# Side-chain replacements in a nanobody against a Mesorhizobium MazG-domain protein

The surface covered by the binder is a mostly helical patch, where aromatic and aliphatic side chains lie beside threonine and glutamate. It belongs to a Mesorhizobium protein containing the putative catalytic core domain of the NTP pyrophosphohydrolase MazG.

Target sequence: MARLEELELDGFQRLEALVDRAGADDVGEANALLRRFKGRTDEIDTAIDEFILDFMTLVFVVETGEEGFEKPVRELAGTRLSKLKHLVNVPA

The binder is a nanobody of 116 residues, with binding loops CDR1, CDR2 and CDR3.

Starting sequence: QLQLVESGGGLVQAGGSMRLSCAASGSFSEIYMGWHRQAPGKQRELVAAIVLDLTHYDDSVKGRFTISRDNTKNTVYLQMNSLKVEDTAVYYCARGGRGPNPRKYWGQGTQVTVSS

All structures and binding effects described here are computed, and none is measured. Numbering is sequential along each chain and follows no antibody scheme. Replacements are always in the binder, and each variant is built on and compared with the baseline, the best design so far.

1. Tyr32Gly/Arg98Lys alters a CDR1 tyrosine that rests on target Phe60 and hydrogen-bonds to target Glu66, and a CDR3 arginine with no steady partner. The variant is predicted to bind more weakly than the baseline, which is kept. No reliable pose emerges, plausibly because glycine supplies neither ring nor hydroxyl, although the replacements are not separated.

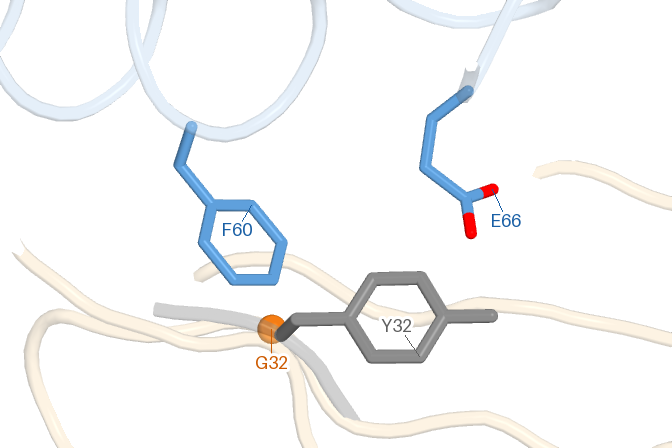
Tyr32Gly laid onto the baseline pose near target Phe60 and Glu66, with the old side chain gray, the new orange and target residues blue. Each close-up shows one of several predicted models, with close polar atoms joined by dashes; the text follows the consensus of the predictions, so the two can differ.

2. His56Asn replaces a CDR2 histidine lying against target Phe69. Modelling indicates a greatly strengthened interface, and the variant becomes the baseline. Asn56 meets the same ring, so the contacts do not explain the gain; a smaller amide may simply fit better.

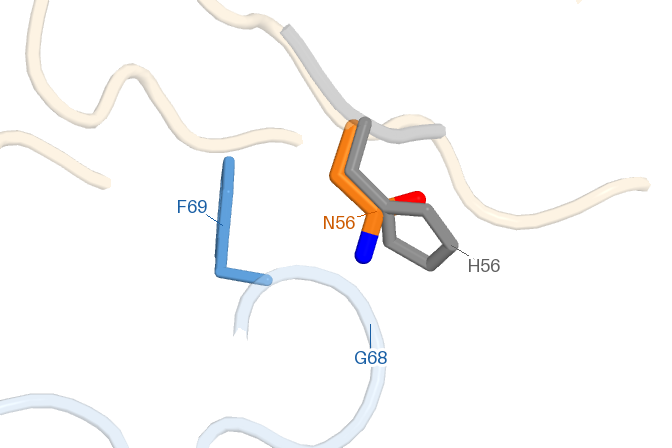
His56Asn beside target Gly68 and Phe69.

3. Tyr32Glu/Leu54Val changes the tyrosine on target Phe60 and Glu66, and a CDR2 leucine on target Phe69 and Pro72. The pair amounts to a large predicted downgrade and is dropped. The binder cannot be placed with confidence. Glutamate may repel target Glu66, and valine may fall short of the leucine's partners.

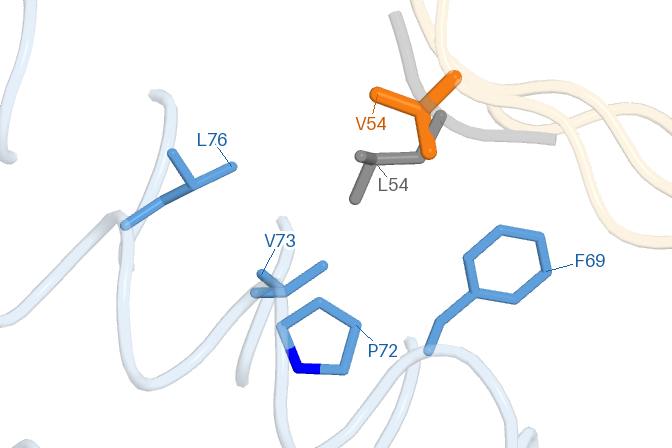
Leu54Val laid onto the baseline pose near target Phe69, Pro72, Val73 and Leu76.

4. Val51Trp/Arg103Ala replaces a CDR2 valine touching target Val61 and Phe69, and a CDR3 arginine grazing target Phe60 and Thr64. Relative to the baseline, which stays, this is a far poorer predicted binder. Its pose is uncertain. Tryptophan may overfill the valine's space, though losing the arginine could also matter.

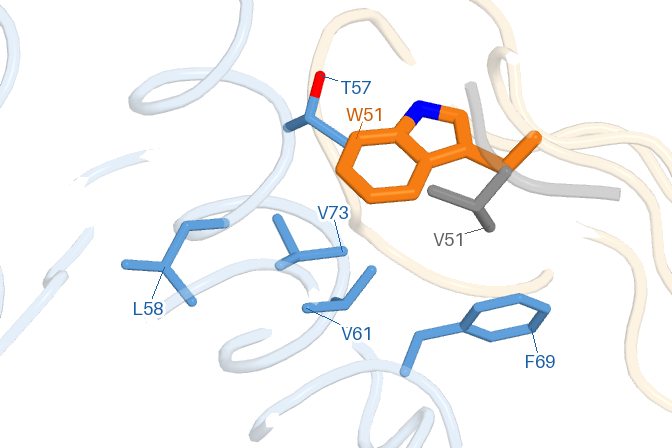
Val51Trp laid onto the baseline pose near target Thr57, Val61 and Phe69.

5. Gly97Phe/Gly99Phe adds rings at CDR3 positions that skim target Phe60 and Met56, respectively. Afterwards, the binder is expected to roughly match the baseline in affinity, and the glycines are kept. Phe99 settles on target Met56 while Phe97 finds no steady partner, so the added contact brings no evident net benefit.

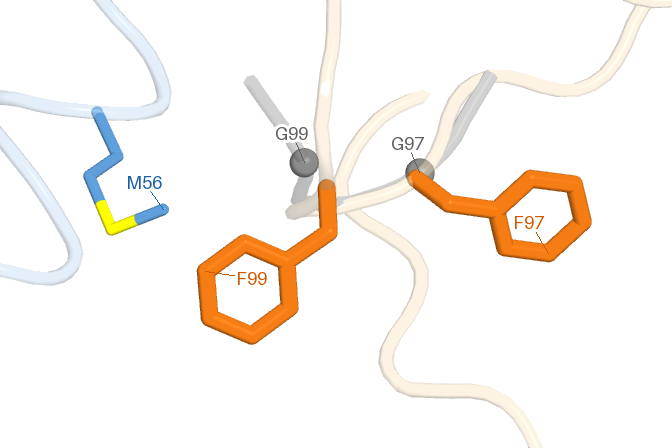
Gly97Phe/Gly99Phe beside target Met56.

6. Leu54His replaces the leucine resting on target Phe69 and Pro72. Its computed effect is to weaken binding greatly, and the leucine stays. Histidine reaches the same partners, which suggests that a polar ring suits this nonpolar surface less well than an aliphatic chain.

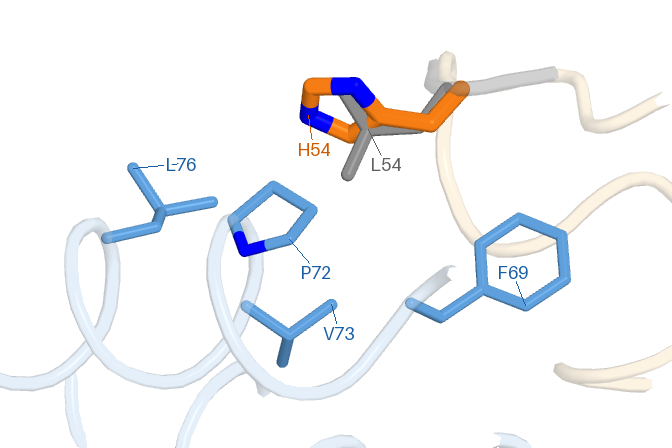
Leu54His beside target Phe69, Pro72, Val73 and Leu76.

7. Ser29Asp/Val51Leu changes a CDR1 serine without steady contact and the valine on target Val61 and Phe69. The variant is predicted to bind more strongly and becomes the baseline. Leu51 additionally reaches target Thr57 and Phe60, whereas Asp29 only brushes target Leu53. Binder Tyr32 now meets target Phe69, and binder Arg98 hydrogen-bonds to target Thr57 and the backbone of target Leu53. Fuller packing by leucine is a plausible cause, but neither replacement is tested alone.

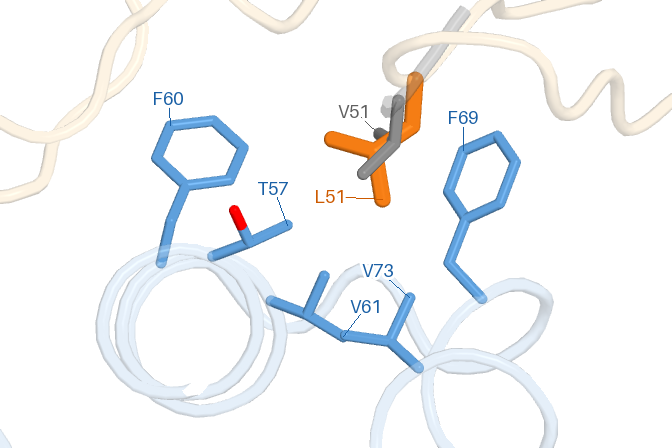
Val51Leu among target Thr57, Phe60, Val61 and Phe69.

8. Gly96Ala/Arg103Phe alters CDR3 residues that both graze target Phe60, the arginine also skimming target Thr64. The model gives a much weaker interface, and the baseline stands. Ala96 and binder Lys104 pack against target Phe60, which Phe103 only brushes. However, binder Tyr32 loses target Phe69, binder Leu51 loses target Val61, and binder Arg98 loses its backbone hydrogen bond. Added bulk or reduced flexibility may displace the loop.

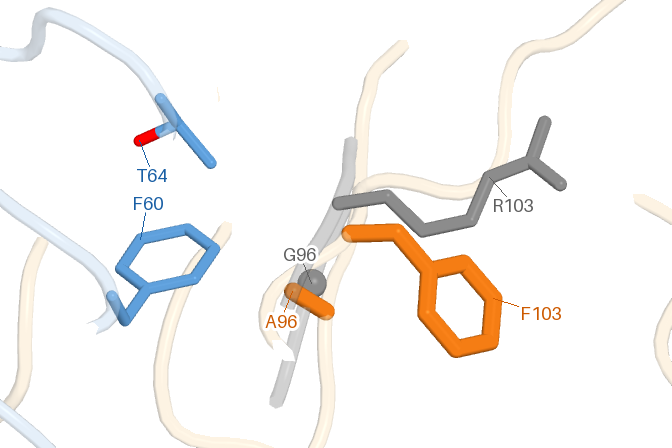
Gly96Ala/Arg103Phe beside target Phe60 and Thr64.

9. Asp29Trp/Arg98Met replaces the aspartate near target Leu53 and the arginine that lies along target Leu53 and Met56 while hydrogen-bonding to that helix. The pair is a predicted downgrade and is set aside. Trp29 has no steady partner. Met98 packs against target Leu53, Met56 and Thr57 without hydrogen bonds, whose absence may explain the loss.

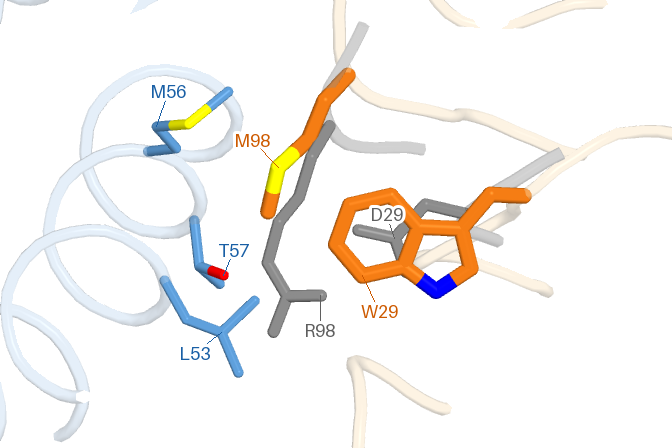
Asp29Trp/Arg98Met beside target Leu53, Met56 and Thr57.

10. Arg98Gln/Arg103Tyr exchanges the arginine bonded to target Leu53 and Thr57 and the one grazing target Phe60 and Thr64. Compared with the baseline, which is retained, the modelled binder is far poorer. Gln98 scarcely reaches target Leu53 and Met56, while Tyr103 keeps the old light contacts. Glutamine may be too short to make the hydrogen bonds, and both replacements remove positive charge facing an acidic target.

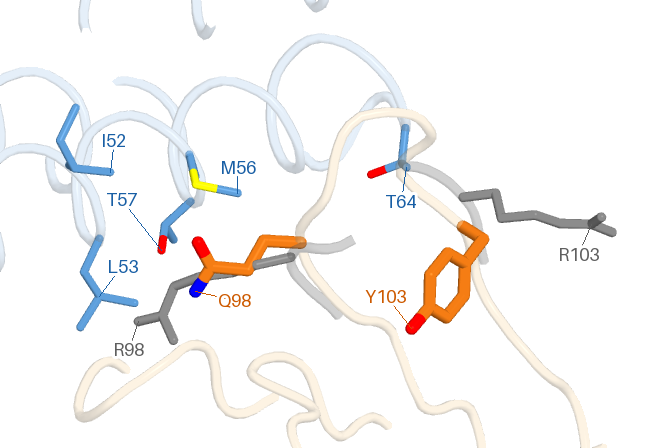
Arg98Gln/Arg103Tyr beside target Leu53, Met56, Thr57 and Thr64.

11. Ala49Ser/Arg98Glu changes a CDR2 alanine on target Phe69 and the arginine on target Leu53, Met56 and Thr57. A large loss of affinity is expected to follow, and neither is kept. Ser49 still meets target Phe69, but Glu98 disengages, and binder Ile31 loses target Thr57 and Phe60. Glutamate cannot donate the arginine's hydrogen bonds, which probably contributes.

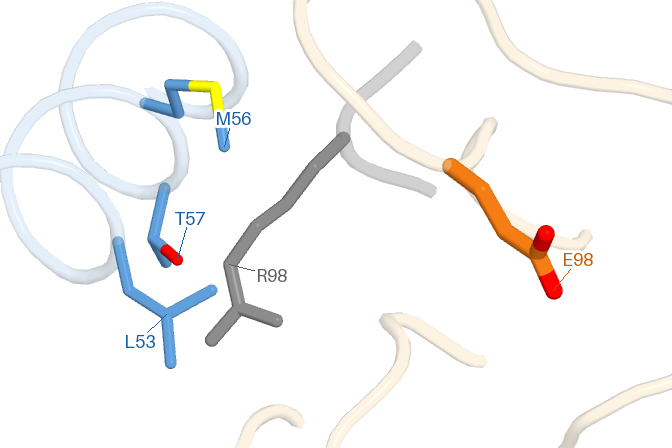
Arg98Glu beside target Leu53, Met56 and Thr57.

12. Asn56Phe/Arg98Leu replaces the asparagine against target Gly68 and Phe69 and the arginine bonded to target Leu53 and Thr57. The predicted effect is to weaken binding severely, so the baseline holds. No dependable pose is found. Phenylalanine may crowd a site where asparagine already outperforms histidine, and leucine offers no side-chain hydrogen bonds.

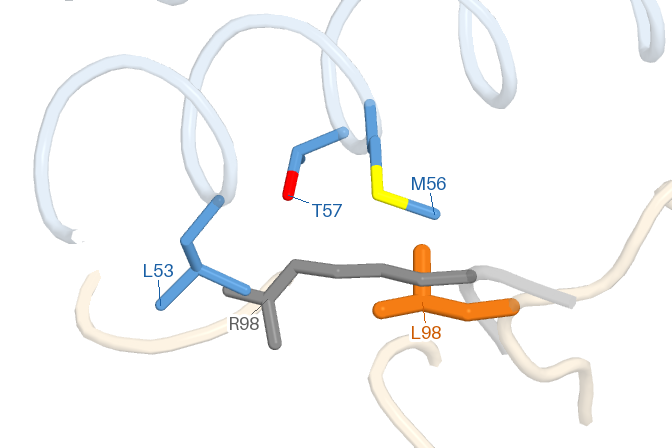
Arg98Leu laid onto the baseline pose near target Leu53, Met56 and Thr57.

13. Ile31Tyr enlarges a CDR1 residue seated on target Thr57 and Phe60. The variant is a much weaker predicted binder than the baseline and is dropped. Tyr31 keeps these partners, but binder Tyr32 and Leu51 shed some packing, and binder Arg98 loses its backbone hydrogen bond. The larger ring may prop the surfaces apart.

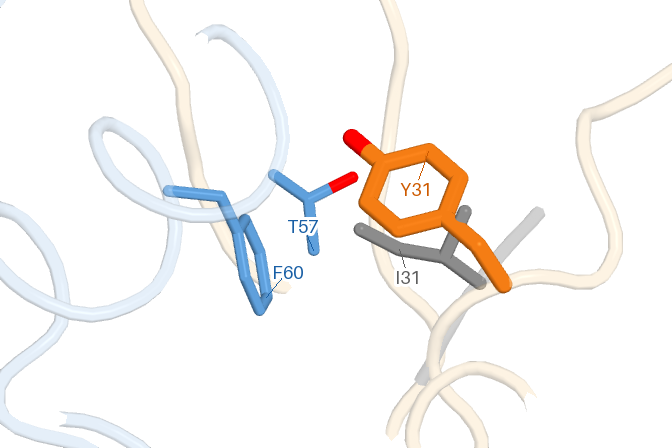
Ile31Tyr beside target Thr57 and Phe60.

14. Arg98Ser shortens the residue spanning target Leu53, Met56 and Thr57. Modelling indicates a weakened interface, and the arginine stays. Ser98 retains only target Met56. As a lone replacement, it supports the inference that arginine's reach and hydrogen bonding contribute to the interface.

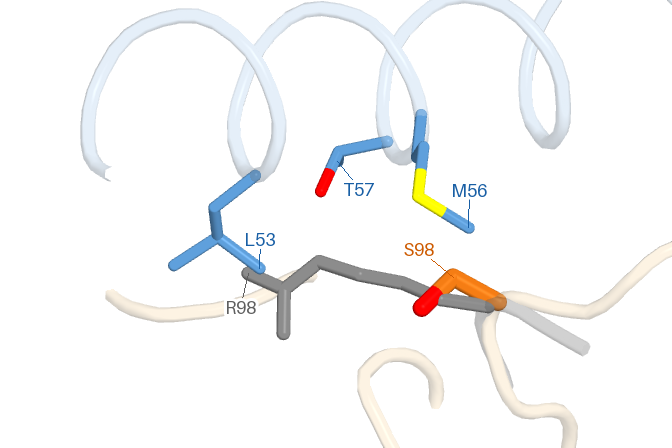
Arg98Ser beside target Leu53, Met56 and Thr57.

15. Thr55Ile alters a CDR2 threonine in marginal contact with target Phe69. It is essentially neutral for predicted binding and is not carried forward. Ile55 touches that ring just as lightly, so its extra hydrophobic surface probably goes unused.

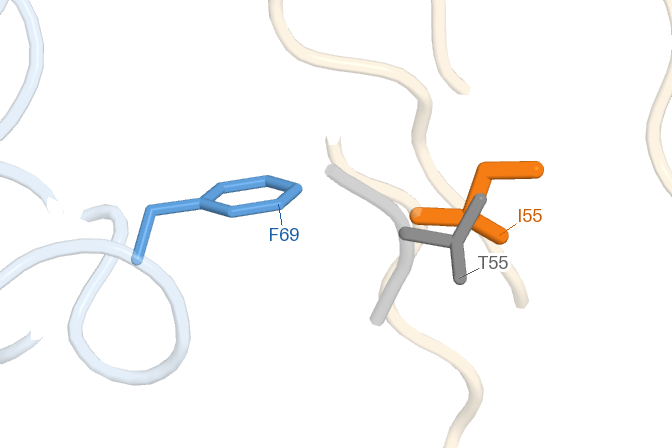
Thr55Ile beside target Phe69.

16. Tyr32Arg replaces the tyrosine that lies against target Phe60 and Phe69 and hydrogen-bonds to target Glu66. After this change, computed affinity falls far below the baseline, which is kept. The binder has no well-defined pose. A charge complementary to target Glu66 apparently cannot substitute for the ring and its hydroxyl.

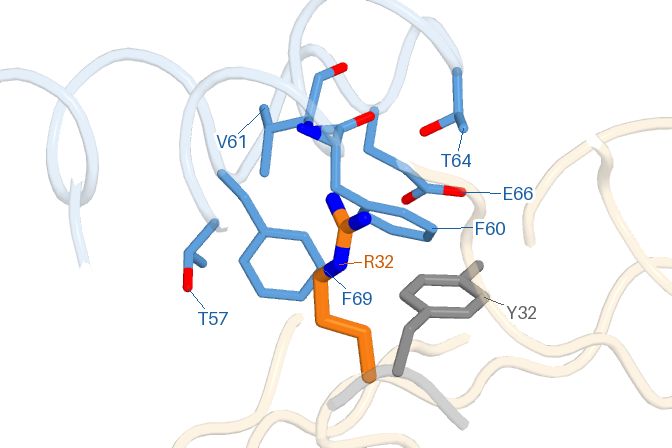
Tyr32Arg laid onto the baseline pose near target Phe60, Glu66 and Phe69.

17. Pro102Trp replaces a CDR3 proline resting on target Ala24, Phe60 and Glu63. It leaves predicted binding about as it is, and the proline stays. Trp102 keeps those partners and adds target Val27, Met56 and Val59, while binder Leu51 loses target Val61. The wider contact may be offset by the loss of proline's rigidity.

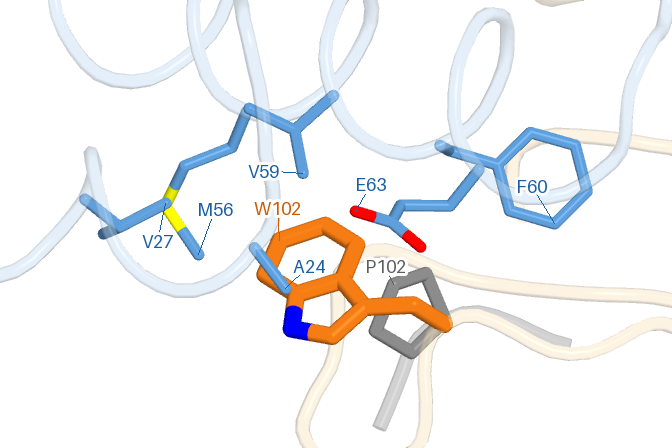
Pro102Trp among target Ala24, Val27, Met56, Val59, Phe60 and Glu63.

18. Ala49Val enlarges the alanine against target Phe69. The variant is predicted to bind far more weakly than the baseline and is set aside. It cannot be positioned reliably, suggesting that a branched side chain clashes where a methyl group fits.

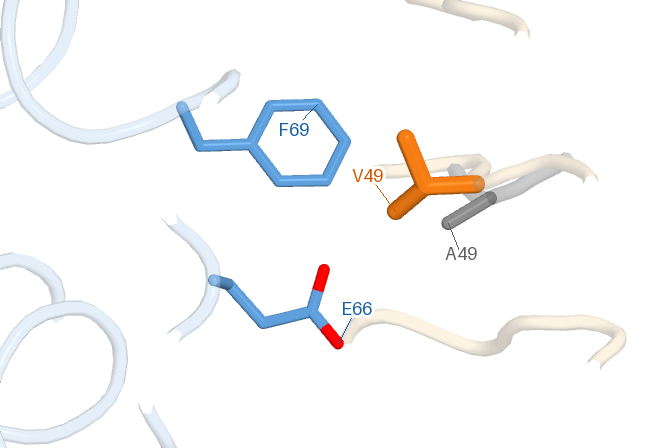
Ala49Val laid onto the baseline pose near target Glu66 and Phe69.

The best design is variant 7, which carries Ser29Asp/Val51Leu/His56Asn. It is predicted to bind far better than the start, with a confidently modelled interface.

Final sequence: QLQLVESGGGLVQAGGSMRLSCAASGSFDEIYMGWHRQAPGKQRELVAAILLDLTNYDDSVKGRFTISRDNTKNTVYLQMNSLKVEDTAVYYCARGGRGPNPRKYWGQGTQVTVSS

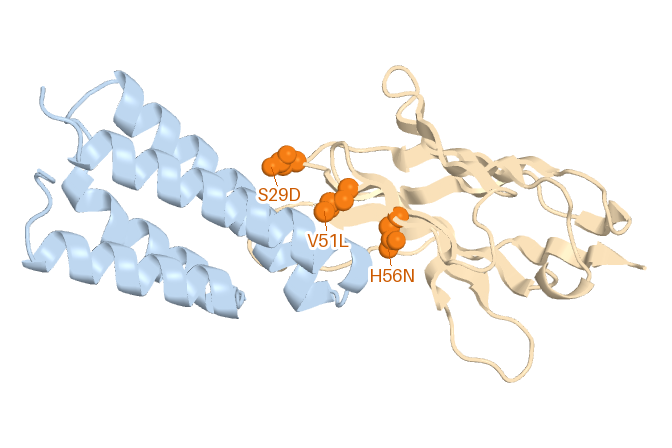
The final complex, with the target pale blue, the binder pale orange and side chains that differ from the start as orange spheres.

The predictions favor a binder that fits closely around target Phe60 and Phe69. On the binder, this means aliphatic side chains at Ile31, Leu51 and Leu54, a small Ala49, a compact Asn56, and the ring and hydroxyl of Tyr32. Long, positively charged hydrogen-bond donors flank this core: binder Arg98 engages target Leu53 and Thr57, while binder Lys104, which is never varied, forms a salt bridge with target Glu66.

The predictions disfavor extra bulk at binder positions 31, 49 and 56, charged residues at 32, histidine at 54 and removal of Arg98. Tryptophan at 51 and changes at 96 and 103 are also suspect, although they appear only in pairs. Larger hydrophobic residues at binder positions 55 and 102, or at 97 and 99 together, are tolerated but bring no predicted gain.